# A nanobody against Culicoides CSON005418

The binder covers a largely helical surface of the CSON005418 protein from Culicoides. A long helix near the C-terminus supplies much of it, with further patches on an N-terminal helix and a short helix in between. The binder is a nanobody (VHH) of 126 residues. All structures and binding effects described here come from computation, and none has been measured in the laboratory.

Target sequence: MCDEEEIIEWKTEAQGVINDVKAHVSSIEVSAVLESNERKIYLNVVTLEDEKYCIRLDNEGFIVVGKEFDTTNLEDEESQVFETPYSLLSSISKKFTESFGNRLISELNKLQQN

Starting nanobody: QVQLVESGGGSVQAGGSLRLSCAASGNTLSDYATGWFRQAPGKEREGVAALRDGASIKYYADSVKGRFTVSLDNAKNTVYLQMNSLKPEDTALYYCAAVEITRYLFAGLEKRKAYWGQGTQVTVSA

This is the structural model for those sequences.
């Protein structure tokens, strides 16, 4: 019924991502400098290793577009597109993988066997 | 829904290797977060390794890092745990478990059904 007017509110999607991973990075915020539009939004991340990345989120997924805040100098390169924030962050941050994996295993271990 | 069956357990001397398999029937494991867990007699179950996103994300407990490797074979719908340099303290009943992945990792997790295998025994003698 309303599916034909599918408009992705990228700020809402970005906030969902931020809420889900913020405990496993030093910081993650929507870029105040790079403009979002109906097709994309940019996130600035500081990993637990204290490394900075700029990430684009669009309907294809997540891609590293810079290795500093608010930079897109990597957009023209053949870069891997990740379907989830977890796979992207795991590719650039070993400490993310450890922190996130600890939580995953802990939560799975709380689930009851039949 | 998915059924999980572990295999590959057995007895081995310290320093040896074993490869555990967790074969799934039903839904494809690529849509699941999966993990390996172990429970020694008189101890609480502990997590050993986990993977998700078709194994692009892998996690290992500190006690097994560098010795164990988790992997997924999508064609066989099977998760493996390669265990090398085994120690007597690795002796335990090993289980695999899976839960369906959603867009958000933890939202609604407690409402999703976890699927567990029956376990396979690993015994490492000194």

Residues are numbered sequentially along each chain, not by an antibody scheme. Mutations are always in the binder, and each variant is built on, and compared with, the best design so far.

## CDR3 across the helices

Y104V/L105H/F106L changes the middle of CDR3. Binder Y104 rests on target G16 and D20. Binder L105 lies against target Y86, F100 and L104, with backbone hydrogen bonds to D20 and Y86, and binder F106 meets target F100, R103, L104 and E107. The prediction is that this variant disfavors complex formation. It cannot be placed reliably on the target. Shrinking the aromatics and making the leucine polar may weaken a hydrophobic patch, but the effects cannot be separated.

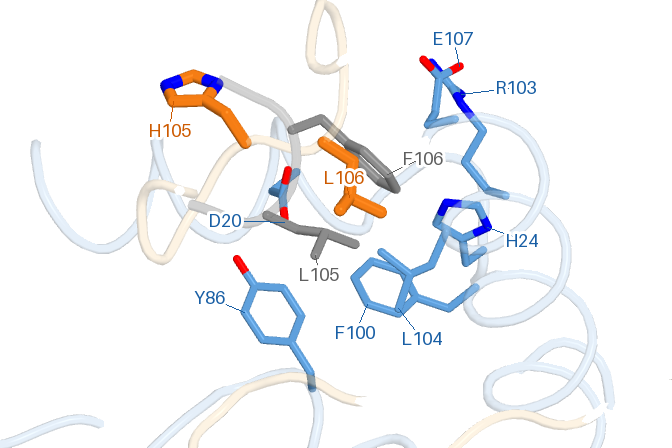
F106L and L105H near target D20, Y86, F100 and L104, with old side chains gray, new ones orange and target residues blue. The close-ups each come from a single predicted structure, whose polar contacts are dashed; some don't hold up in repeat predictions, and the text doesn't count them.

L109H replaces a CDR3 leucine that touches target E107 and L111. Incorporating it is predicted to reduce affinity, so the starting design stays. Again the modelled placement is uncertain. A polar imidazole is plausibly a poor partner for the target's leucine and the aliphatic stem of its glutamate.

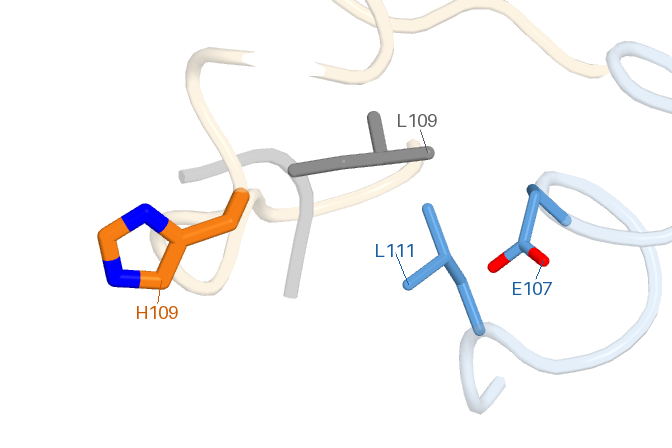
L109H, laid onto the earlier design's pose, beside target E107 and L111.

## CDR2 and the flanks of CDR3

R52W changes a CDR2 arginine that leans on target Y86. The variant is predicted to bind far more tightly and becomes the best design so far. The tryptophan keeps Y86 and also reaches target F100. Nearby, binder I57 trades target Y86 and S87 for F100, and binder D53 loses its hydrogen bond to target T84, while binder A97 picks up target L108. A broad indole probably suits this aromatic patch better than a charged group that is costly to bury.

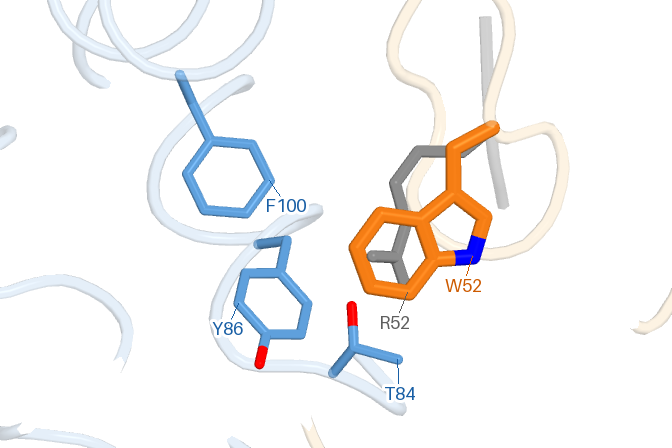
R52W with target T84, Y86 and F100.

Y115W enlarges a residue at the end of CDR3 that has no consistent contact with the target. In the prediction it leaves complex formation essentially unaffected, and it is not kept. The new ring touches target N114, and binder W116 gains a backbone hydrogen bond to target Q113. Contacts with this probably flexible tail seem to be worth little.

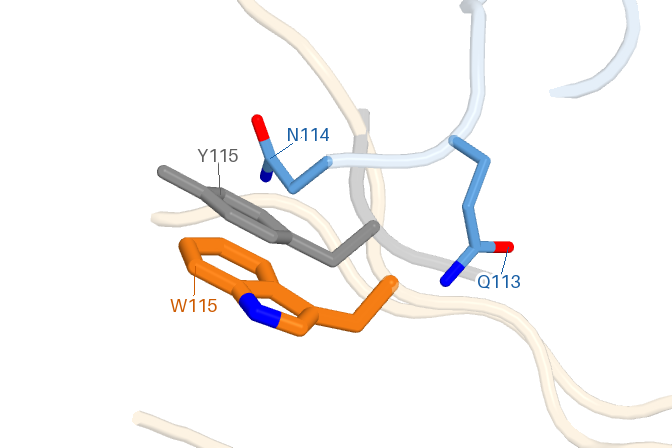
Y115W beside target Q113 and N114.

G35R/F106L/Y115R combines mutations in CDR1 and CDR3. Binder G35 just grazes target I105 and L108, and Y115 is clear of the target. Binder F106 contacts target D20, F100, R103, L104 and E107. Incorporating these mutations is expected to reduce affinity sharply, and no dependable model of the complex emerges. Arginine at 35 may force bulk and charge against a hydrophobic helix face, though the other mutations could contribute.

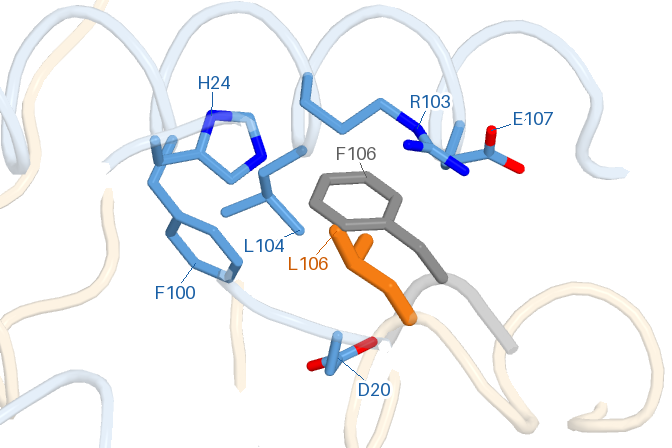
F106L among target D20, H24, F100, R103, L104 and E107.

A55G removes a CDR2 methyl group that touches target Y86. Predicted binding is tighter, and the mutation is carried forward. The glycine has no lasting contact of its own, but its neighbors shift. Binder W52 leaves target Y86 for G101 and L104, and binder I57 returns from F100 to Y86. Glycine's backbone freedom may let the tryptophan settle against the long helix.

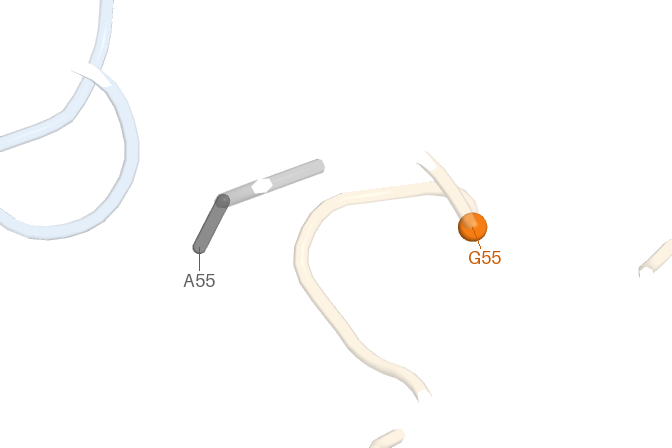
A55G, with the old binder laid onto the new pose and no target residue close enough to be drawn.

## The loops along the long helix

T34V/R103K/L109I makes three conservative substitutions. Binder T34 in CDR1 does not engage the target, binder R103 forms a salt bridge with target E13, and binder L109 touches target E107 and L111. The computed result favors complex formation, and all three are kept. V34 remains out of contact, K103 preserves the salt bridge, and I109 retains only E107. These contacts do not explain the gain, and no single mutation can be credited.

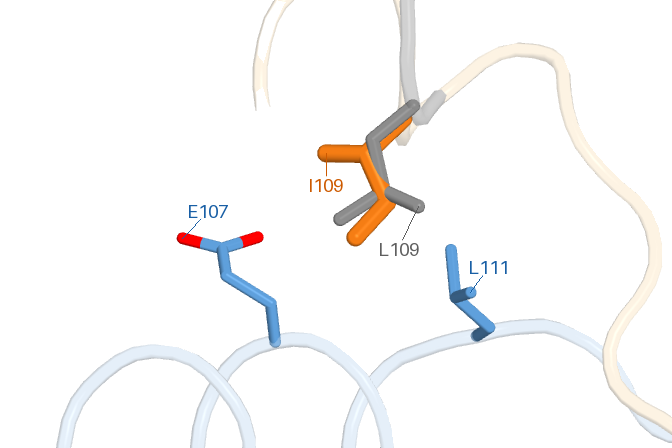
L109I beside target E107 and L111.

A97P/F106Y/R112Y lies entirely in CDR3. Binder A97 touches target L108, F106 sits against target F100, R103, L104 and E107, and R112 brushes target L111. Incorporating the set is predicted to lower affinity. The proline loses L108, while Y112 remains marginal. Y106 hydrogen-bonds to target H24 and R103 but gives up F100, L104 and E107. Exchanging buried hydrophobic contact for polar bonds may be a poor trade, although proline could also distort the base of the loop.

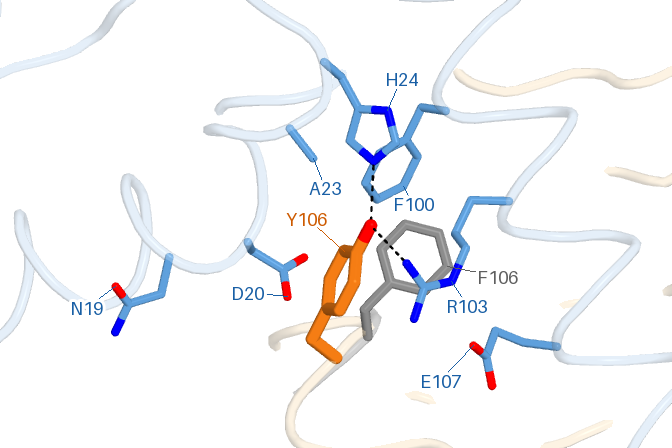
F106Y with target D20, H24, F100, R103 and E107.

Y59P/L105V/A107R alters CDR2 and CDR3 together. Binder Y59 lies along target E98, G101, N102 and I105, hydrogen-bonding to N102. Binder L105 touches target F100 and L104, and both it and A107 make backbone hydrogen bonds to target D20. This variant is predicted to bind far more loosely. P59 keeps only G101 and I105, V105 loses L104 and the backbone bond to Y86, and R107 loses the D20 bond. Binder W52 also slips off target F100 and G101. Several anchors weaken at once, which likely explains the size of the drop.

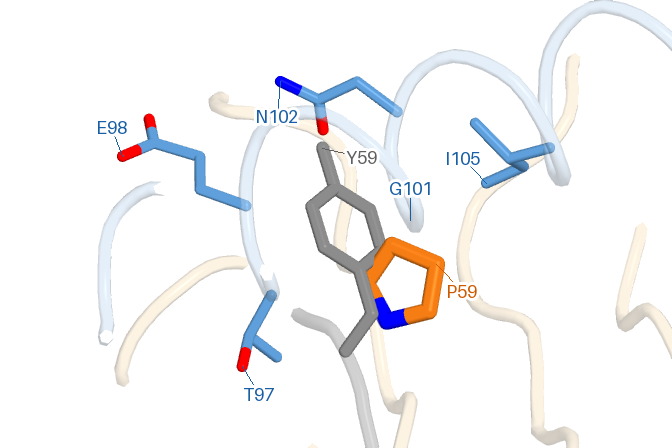
Y59P against target T97, E98, G101, N102 and I105.

## The rim and the center

S56D puts a negative charge on a CDR2 position with no regular target contact. It is predicted to disfavor complex formation and is set aside. The aspartate touches target S87, as does the backbone of binder G55 through a new hydrogen bond. Meanwhile binder W52 swings from target G101 and L104 back to Y86, and binder R45 loses a backbone bond to target N109. The new rim contacts may draw CDR2 away from a better seat.

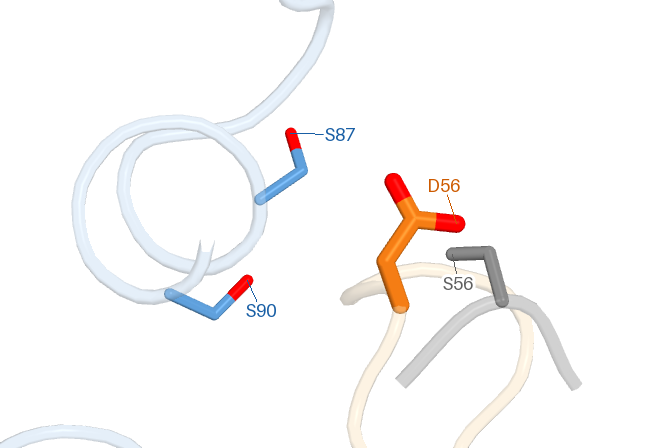
S56D near target S87 and S90.

T28S trims a CDR1 residue that lies away from the target. Incorporating it is not expected to alter affinity appreciably, and the threonine stays. Serine makes no contact either, consistent with a position outside the interface.

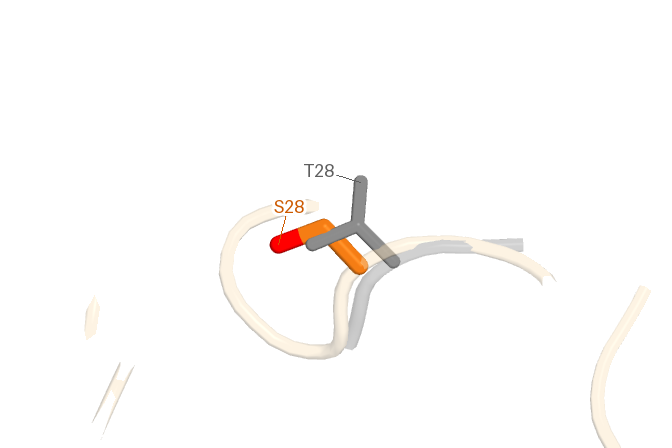
T28S, with no target residue near enough to be drawn.

F106D replaces the CDR3 ring that contacts target F100, R103, L104 and E107. Binding is predicted to be looser than in the best design so far. The backbone hydrogen bond to target D20 survives, but all those contacts with the long helix vanish. Because this mutation stands alone, it is direct evidence for the phenylalanine's value. Aspartate is probably too small and polar, and it puts like charges together beside D20.

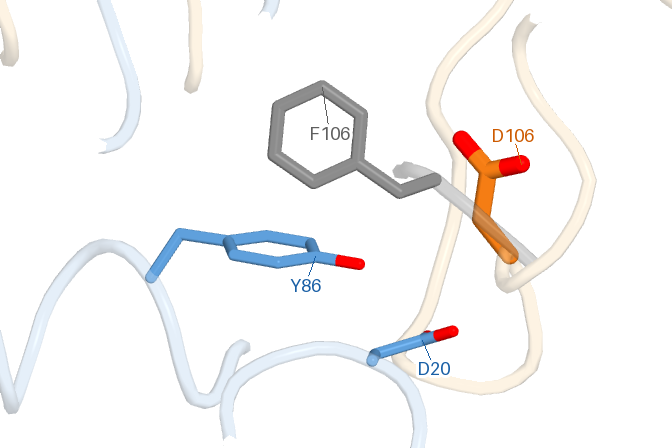
F106D, with the old binder laid onto the new pose, near target D20 and Y86.

## The short helix and the N-terminal helix

D53M changes a CDR2 aspartate that, in the current design, again hydrogen-bonds to target T84. The modelled variant disfavors complex formation. Methionine touches target T84 and Y86 but loses the hydrogen bond, suggesting that a short polar group serves this edge better than extra hydrophobic surface.

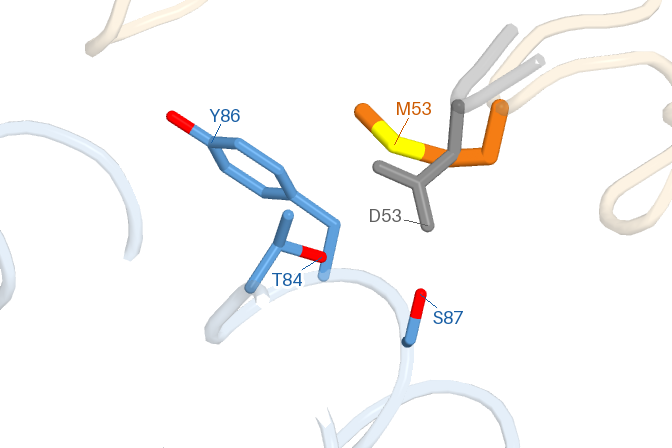
D53M with target T84, Y86 and S87.

D53N/Y59F/Y104R affects binder D53, bonded to target T84; Y59, bonded to target N102; and Y104, resting on target G16, V17 and D20. Incorporating these mutations is predicted to reduce affinity. N53 keeps its hydrogen bond, while F59 keeps the ring contacts but has no hydroxyl for N102. R104 gains a salt bridge with target E13 and loses V17 and D20. The added charge pair apparently fails to cover the losses, whose individual shares are unknown.

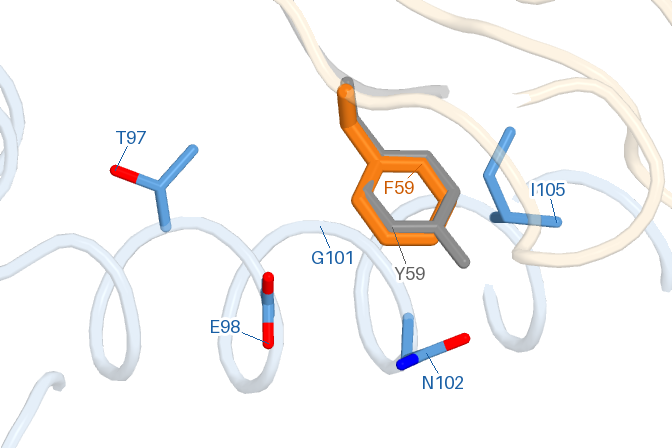
Y59F alongside target T97, E98, G101, N102 and I105.

I57V/K103R/A114M changes binder I57, which touches target Y86, S87 and S90; K103, paired with target E13; and A114, next to target L111. Predicted binding is looser. V57 loses Y86, and the arginine keeps the salt bridge. M114 reaches target L108, but binder A97 loses that same residue. The shorter valine or crowding by methionine could be responsible.

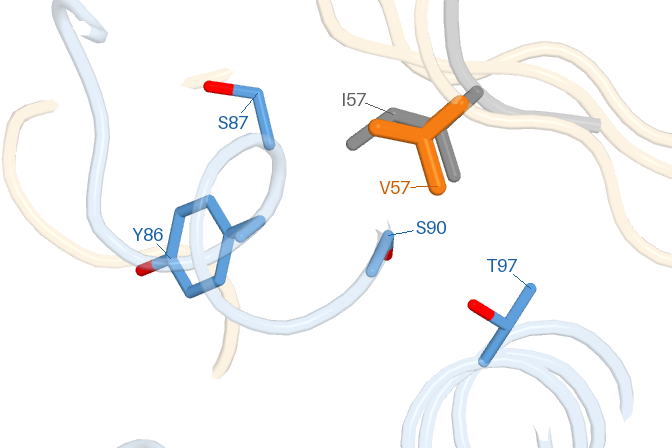
I57V near target Y86, S87, S90 and T97.

S56D/I101S/Y104W changes two binder residues that do not engage the target, S56 and I101, along with Y104 on target G16, V17 and D20. The prediction favors complex formation, and all three are adopted. D56 and S101 stay out of contact, while W104 covers target E13, G16 and V17. Glycine leaves a flat spot on a helix, which may suit a wide ring. The tryptophan is a plausible contributor but is never tested alone. S56D was unfavorable by itself, so it may be context-dependent or simply outweighed here.

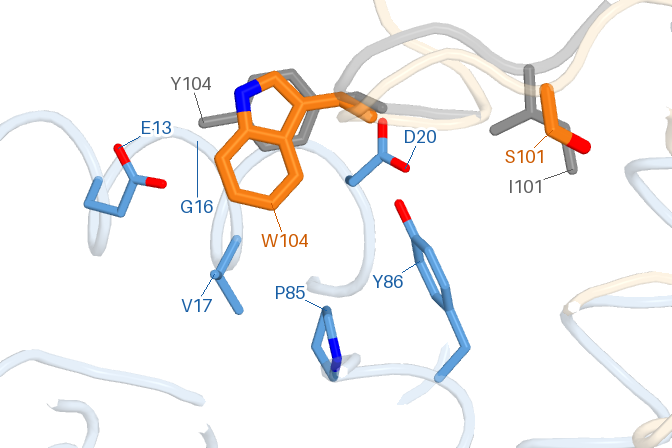
Y104W and I101S with target E13, G16, V17, D20, P85 and Y86.

## The whole interface

The best design overall carries T34V/R52W/A55G/S56D/I101S/R103K/Y104W/L109I. It has a confidently modelled interface and is predicted to bind far better than the starting nanobody.

Final sequence: QVQLVESGGGSVQAGGSLRLSCAASGNTLSDYAVGWFRQAPGKEREGVAALWDGGDIKYYADSVKGRFTVSLDNAKNTVYLQMNSLKPEDTALYYCAAVESTKWLFAGIEKRKAYWGQGTQVTVSA

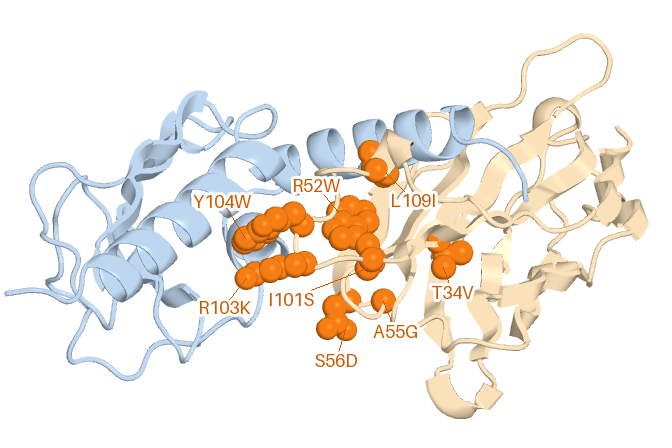
The final complex, with the target pale blue, the binder pale orange and side chains that differ from the start as orange spheres.

The predictions favor hydrophobic coverage of the target's long helix, especially F100, G101, L104, I105 and L108. On the binder, this means tryptophan at 52, helped by glycine at 55, and phenylalanine at 106. The best design also retains leucine at 105, isoleucine at 57, an aliphatic residue at 109 and a large aromatic at 104 over target G16, though much of that evidence comes from combined mutations.

Around this core, the favored designs pair binder D53 with target T84, Y59 with N102, and a positive residue at 103 with E13, while the CDR3 backbone bonds to target D20. Framework residues contribute too, with binder F37 against target I105 and L108, R45 bonded to N109, and K65 paired with E98.

The predictions argue against aspartate at binder position 106, histidine at 109 and methionine at 53. Less directly, they also discourage proline at 59 or 97 and arginine at 35 or 107. Extra contact at the rim or on the target's tail shows no predicted benefit by itself, particularly when it comes at the expense of the hydrophobic core.